Q: How does a nanobody grip a helical surface where hydrophobic side chains lie among both acidic and basic ones? The target is a DUF305 domain-containing protein from Pseudomonadota.

Target sequence: MQNSHSAEHHSHAASITSSFDDSPSTEAYRAVNERMHADMMIDATGDADVDFMRGMIPHHQGAIDMAKVALLYGKDPVVRALAETVIRAQDGEIAMMREWLDAQGQR

Starting nanobody: DVQLVESGGGLVQPGGSLRLSCAASGRTFSTYEMGWFRQAPGKEREFIGAIDPSGTLAYYALSEYGRFTISRDNSKNTLYLQMNSLRPEDTAVYYCAATNSQRIGLEGEYDYWGQGTLVTVSS

Folding the sequences together gives this model.
Amino acid sequence: MQNSHSAEHHSHAASITSSFDDSPSTEAYRAVNERMHADMMIDATGDADVDFMRGMIPHHQGAIDMAKVALLYGKDPVVRALAETVIRAQDGEIAMMREWLDAQGQR
Amino acid sequence: DVQLVESGGGLVQPGGSLRLSCAASGRTFSTYEMGWFRQAPGKEREFIGAIDPSGTLAYYALSEYGRFTISRDNSKNTLYLQMNSLRPEDTAVYYCAATNSQRIGLEGEYDYWGQGTLVTVSS
């Protein structure tokens, strides 16, 4: 049975309407990917350093968010240890990138 | 510092629904990751779910998947927990909590806690 829902309009409809049969982790990873993609839609300034630092903040946050999902639902100790390292390291890098952008007058 | 007050608990029949609120006062609600926990009599406090500062990412414990929905309204400094298809085993004191930490589901990572609101599911 085919069901078309292309007419629905709300900010998180795709993750809700299409994923009720998915596992909680699959649904969570999809939501993380959608938010990261939206946040990475940043207009370029043309300065390669500024554009890198601005773009890498949401990319790092997406990696942290994926690691949170892995720690919530994942059981393998190797995977969990990597997720812990990702959160710690990349949270620190986000702070550094924000400080650098502040120093440039570029947020 | 943020202060948190839960409300909306009460007696509800099995199969019923209930929406809990957590009102925040103090600093910058929108910068916190918010979580819901519960504690049944004689049991350890357990993680229900969490929602990121923007309100766009919510994470749920496996046991509550599909029945509970977390949302937030940053303009009202309020966190919500919508609970559907309630069962007697959902009877507990429900707590909201706040953190700047990026680790979810760990009680020790939440710095600020509400006093709790009692939910009783009984016929």

A: It has to cover the nonpolar patches without stranding the charges around them. Every structure and outcome here reflects a computed view of the interface, with nothing measured in a lab. Numbering is sequential along each chain and follows no antibody scheme.

At the start, the binder's CDR2 loop meets target R35 and the surface around V32 and V69, while CDR3 reaches target Q61, K68, E84 and D91. Binder E33 in CDR1 forms a salt bridge with target K68, and the framework rests against target P24, L72 and Y73. Each round edits the best design so far, called the parent.

Q: What does Q102S in CDR3 do?

A: Predicted binding is about the same, so the parent stays. Binder Q102 hydrogen bonds to target Q61, K68 and D91 and lies against I64. Serine gives up those bonds and touches target K68 and I87. The pose shifts, bringing binder Y59 against target A28 and L72, which may offset the loss.

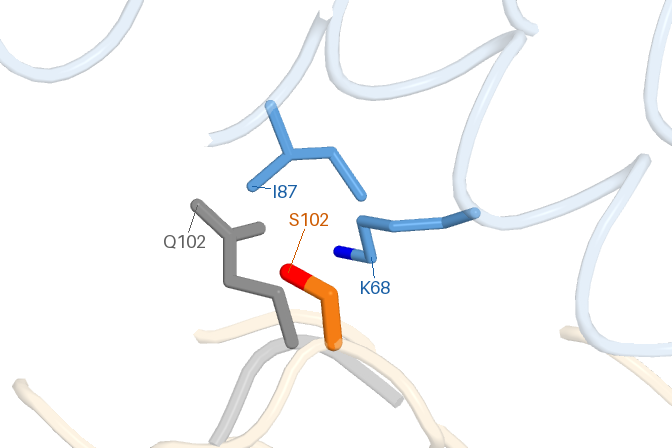
Q102S near target K68 and I87, with the old binder laid onto the new pose, the old side chain gray, the new one orange and target residues blue. Here and below, any dashes link polar atoms that lie close in one sampled model; the text counts only contacts that most of the models share.

Q: And Q102D?

A: The modelled interface deteriorates sharply. No reliable pose emerges, so there are no new contacts to read. Aspartate would put a negative charge where glutamine bonds to target D91, and repulsion could explain why it fares so much worse than neutral serine.

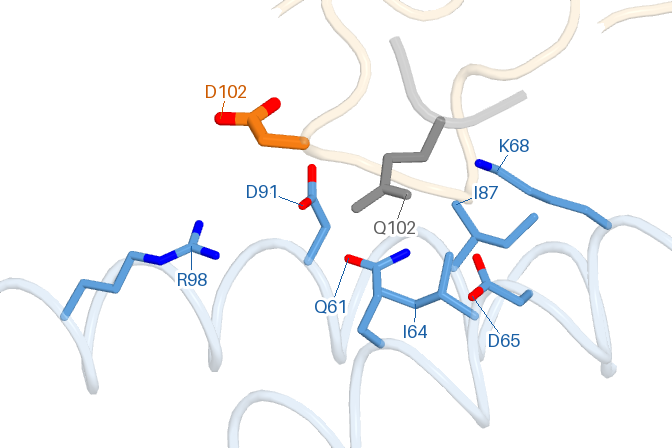
Q102D laid onto the parent's pose, among target residues including Q61, K68 and D91.

Q: What happens with Y59N in CDR2?

A: Predicted binding is far weaker. The tyrosine ring lies against target K68 and V69, whereas the asparagine variant cannot be placed with confidence. A small polar amide probably cannot replace a broad ring against valine and the hydrocarbon stem of lysine.

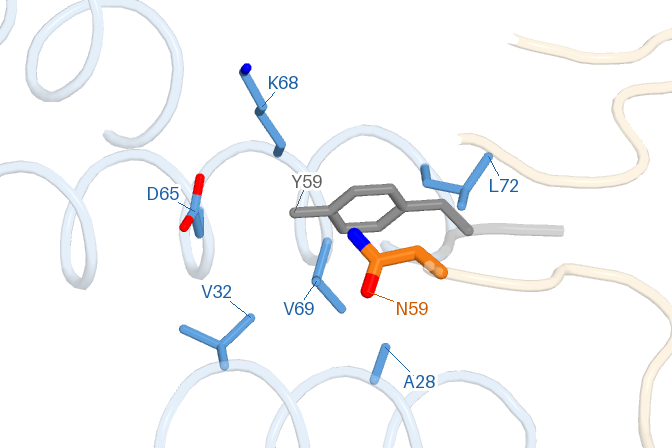
Y59N with target A28, V32, D65, K68, V69 and L72.

Q: How about Y59F?

A: This edit is computed to be favorable, and the variant becomes the parent. Phenylalanine keeps the contacts with target K68 and V69 and adds D65. Elsewhere, binder I104 trades target K68 for E84, and binder Q102 loses its hydrogen bond to target D91. The ring seems to be the useful part of tyrosine, with the hydroxyl perhaps awkward to accommodate.

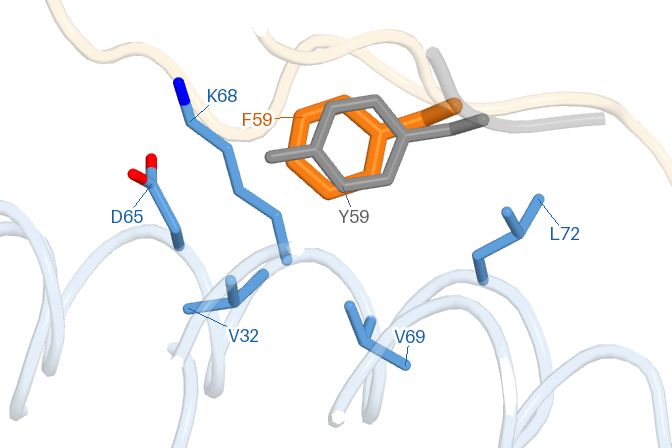
Y59F with target V32, D65, K68, V69 and L72.

Q: What comes of L57A, also in CDR2?

A: It is computed to be strongly unfavorable. Leucine spans target A31, V32, R35 and D65, and with alanine no convincing pose is found. A lone methyl group likely leaves that patch poorly covered.

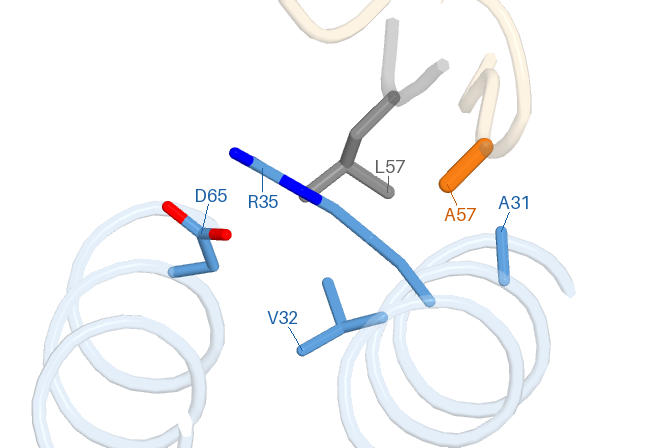
L57A beside target A31, V32, R35 and D65.

Q: How does Q102N fare?

A: Predicted binding is weaker. In this parent, glutamine hydrogen bonds to target Q61 and K68. The shorter asparagine keeps those bonds, still touches I64 and even adds a bond to D91, so the contacts do not explain the decline.

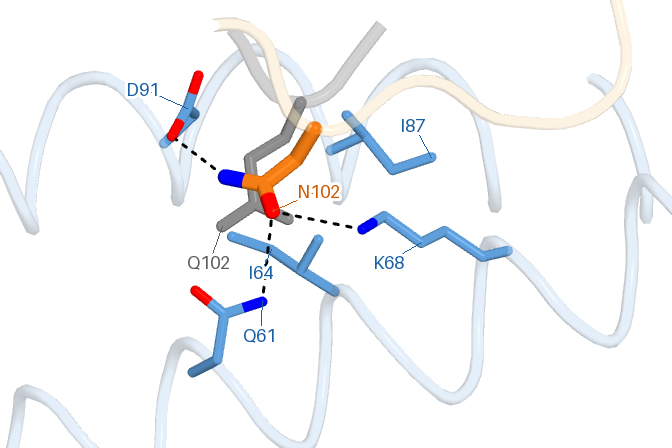
Q102N with target Q61, I64, K68, I87 and D91, the old binder laid onto the new pose.

Q: What about S54D and T56Q together in CDR2?

A: The modelled interface improves, and both edits are carried forward. Serine and threonine each hydrogen bond to target R35. Afterwards, D54 forms a salt bridge with it and Q56 rests against it. The pose shifts: binder F59 reaches target L72 and binder Q102 regains its bond to D91, while binder L57 leaves R35 and I104 leaves E84. An acid suits arginine's positive charge, but this round cannot assign the gain to either edit.

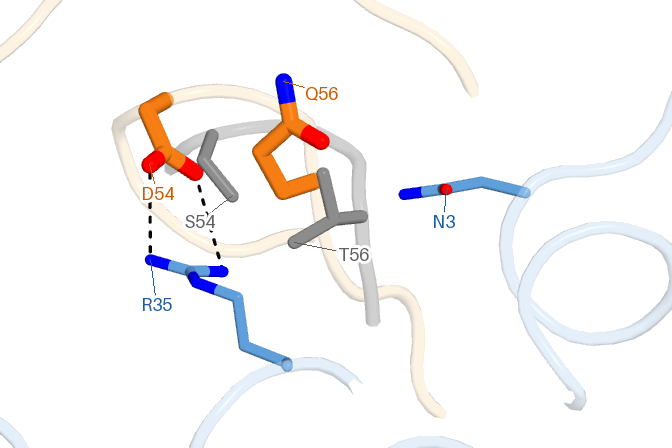
S54D and T56Q near target N3 and R35.

Q: Suppose F59Y is combined with Q102N?

A: Predicted binding becomes much weaker. The parent's ring contacts around target V69 and its glutamine bonds to Q61, K68 and D91 give way to an uncertain pose. Tyrosine and asparagine each fare worse at these positions in earlier single comparisons, so both may contribute.

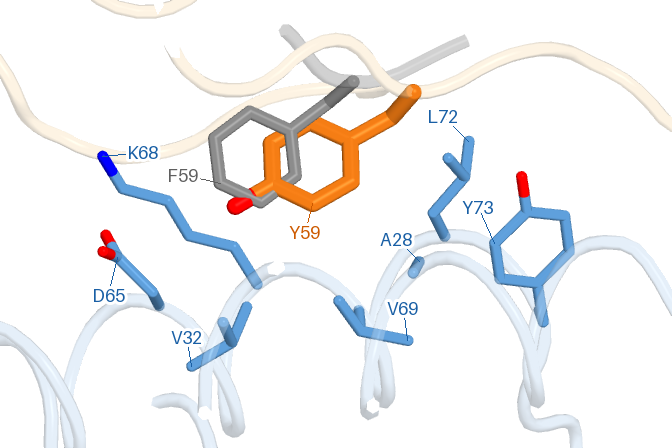
F59Y among target residues including D65, K68, V69 and L72.

Q: And F59A alone?

A: The modelled interface deteriorates severely. Phenylalanine covers target D65, K68, V69 and L72, while the alanine variant has no dependable placement. Together with Y59N, this suggests that the position needs a large nonpolar face.

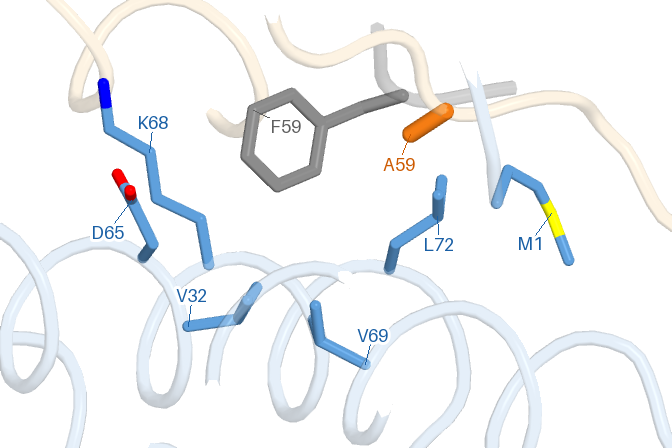
F59A with target M1, V32, D65, K68, V69 and L72.

Q: What does Q56T do together with Q102N?

A: The pair is computed to be highly unfavorable. Local contacts change little: threonine touches target R35 as glutamine does, and N102 keeps the bonds to target Q61, K68 and D91. However, the pose shifts, binder F59 picks up target V32, and binder R103 loses its salt bridge with target E84. That loss may matter, though neither edit can be singled out as its cause.

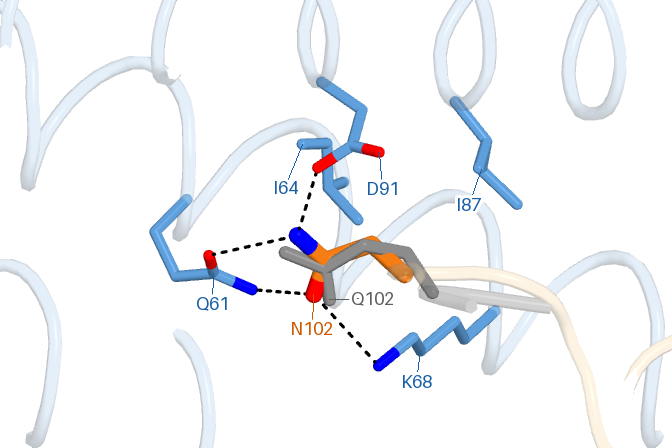
Q102N beside target Q61, I64, K68, I87 and D91.

Q: What is the result of L57I?

A: Predicted binding is far weaker. Both isomers touch target A31 and V32, but isoleucine contacts R35 in place of D65. Binder R103 also comes close to target R88, a like charge. Branching nearer the backbone may fit this patch poorly, although such modest contact changes hardly account for so large a drop.

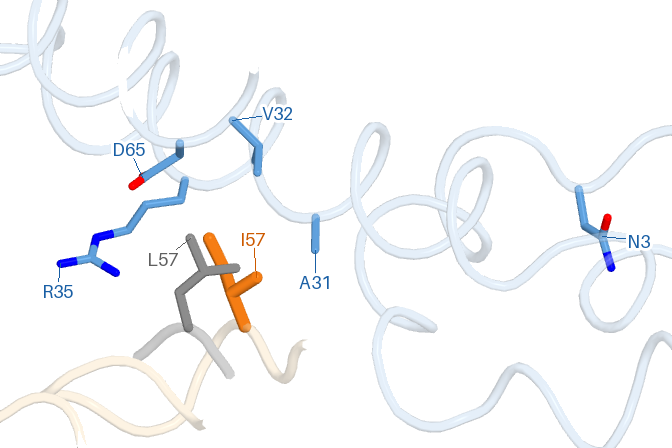
L57I with target N3, A31, V32, R35 and D65.

Q: How about L57F with Q102N?

A: The modelled interface deteriorates greatly. No trustworthy pose remains to compare with leucine's fit against target A31, V32 and D65, or with glutamine's hydrogen bonds. A rigid ring might crowd the leucine site, but Q102N is unfavorable alone in an earlier parent, so the effect of L57F is unresolved.

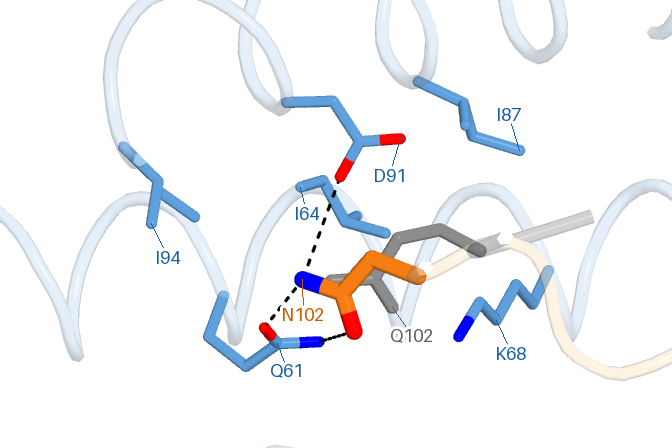
Q102N with target Q61, I64, K68, I87, D91 and I94.

Q: What happens with Q56D?

A: It is computed to be unfavorable. Where glutamine simply leans on target R35, aspartate forms a salt bridge. But the pose shifts, and binder D54 loses its own bridge to that arginine. With binder D52 also there, the acids may be competing for one positive charge.

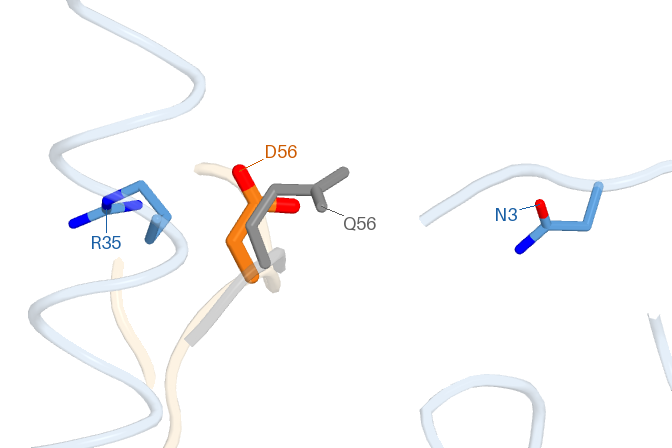
Q56D near target N3 and R35.

Q: And G105D in CDR3?

A: Predicted binding is much stronger, making this the new parent. Glycine has no consistent contact with the target, and aspartate only grazes target L72. Binder R103 gains contact with target I87, while binder Q56 comes away from R35. These changes do not explain the size of the gain. Replacing flexible glycine might steady the loop, but that is conjecture.

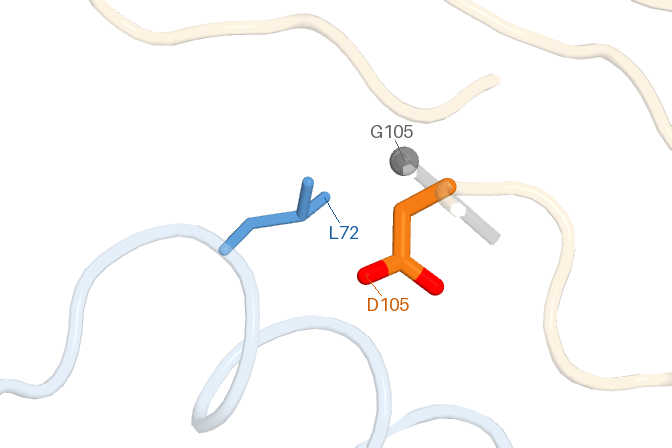
G105D beside target L72.

Q: What about I51Y in CDR2 with I104E in CDR3?

A: Together they are computed to be very unfavorable. In the parent, I51 makes no lasting target contact and I104 lies against target K68. The variant yields no credible pose. Glutamate could in principle pair with lysine, but it sacrifices nonpolar surface, and tyrosine could disturb the binder's own packing. Either edit, or both, could be responsible.

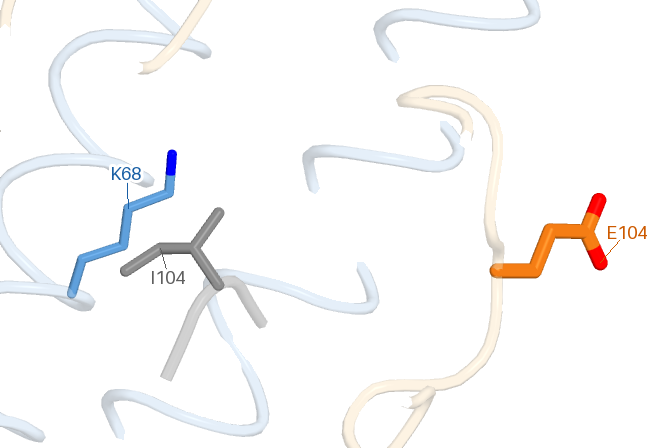
I104E laid onto the parent's pose, next to target K68.

Q: How does Q102H fare?

A: The modelled interface deteriorates. Histidine keeps a hydrogen bond to target D91 and touches I64, K68 and I87, but lacks glutamine's bonds to Q61 and K68. Serine loses those too at no clear cost in the starting design, so the ring's shape may matter as well as the missing bonds.

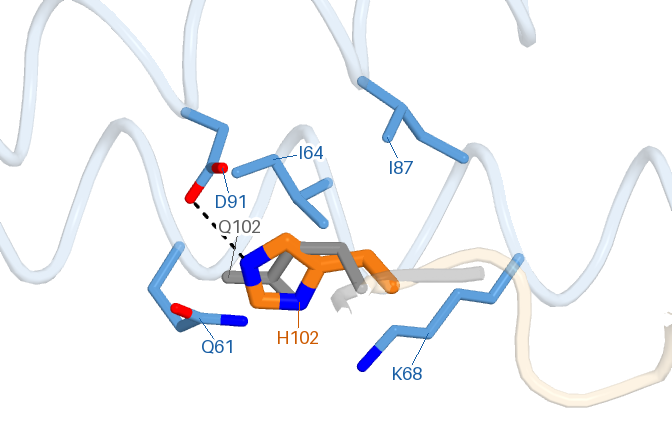
Q102H with target Q61, I64, K68, I87 and D91.

Q: Which design ranks highest overall?

A: The one carrying S54D, T56Q, Y59F and G105D. Its predicted binding is far stronger than the starting design's, and its interface is modelled with confidence.

Final sequence: DVQLVESGGGLVQPGGSLRLSCAASGRTFSTYEMGWFRQAPGKEREFIGAIDPDGQLAFYALSEYGRFTISRDNSKNTLYLQMNSLRPEDTAVYYCAATNSQRIDLEGEYDYWGQGTLVTVSS

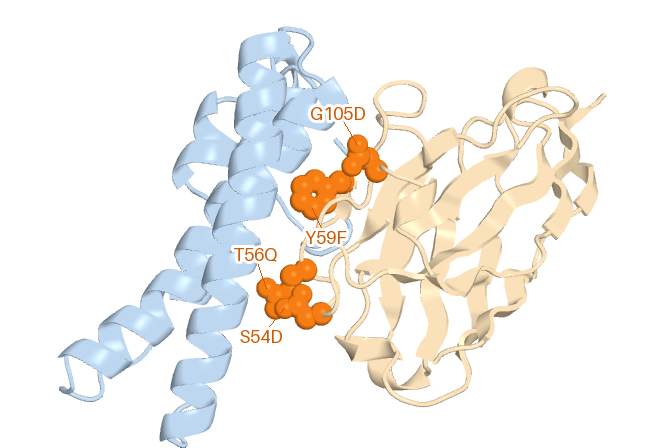
The whole final complex, with the target pale blue, the binder pale orange and the side chains changed by S54D, T56Q, Y59F and G105D as orange spheres.

Q: So what does this target want from a binder?

A: The predictions favor a closely fitted nonpolar center, with binder L57 against target A31 and V32, and binder F59 across target K68, V69 and L72. Complementary charges surround it: binder D52 and D54 at target R35, binder E33 at target K68, and binder R103 at target E84. Framework F47, Y60, L62 and Y65 extend the interface, though no round tests them.

They also favor neutral Q56 alongside D54, and aspartate over glycine at binder position 105. At position 102, glutamine is unsurpassed, with serine comparable in the starting design and aspartate, asparagine and histidine all worse.

They disfavor shrinking or rebranching L57, removing the ring of F59 or adding a hydroxyl to it, and crowding another acid around target R35. Even edits that keep most contacts can weaken predicted binding, so side-chain shape and length deserve as much attention as charge.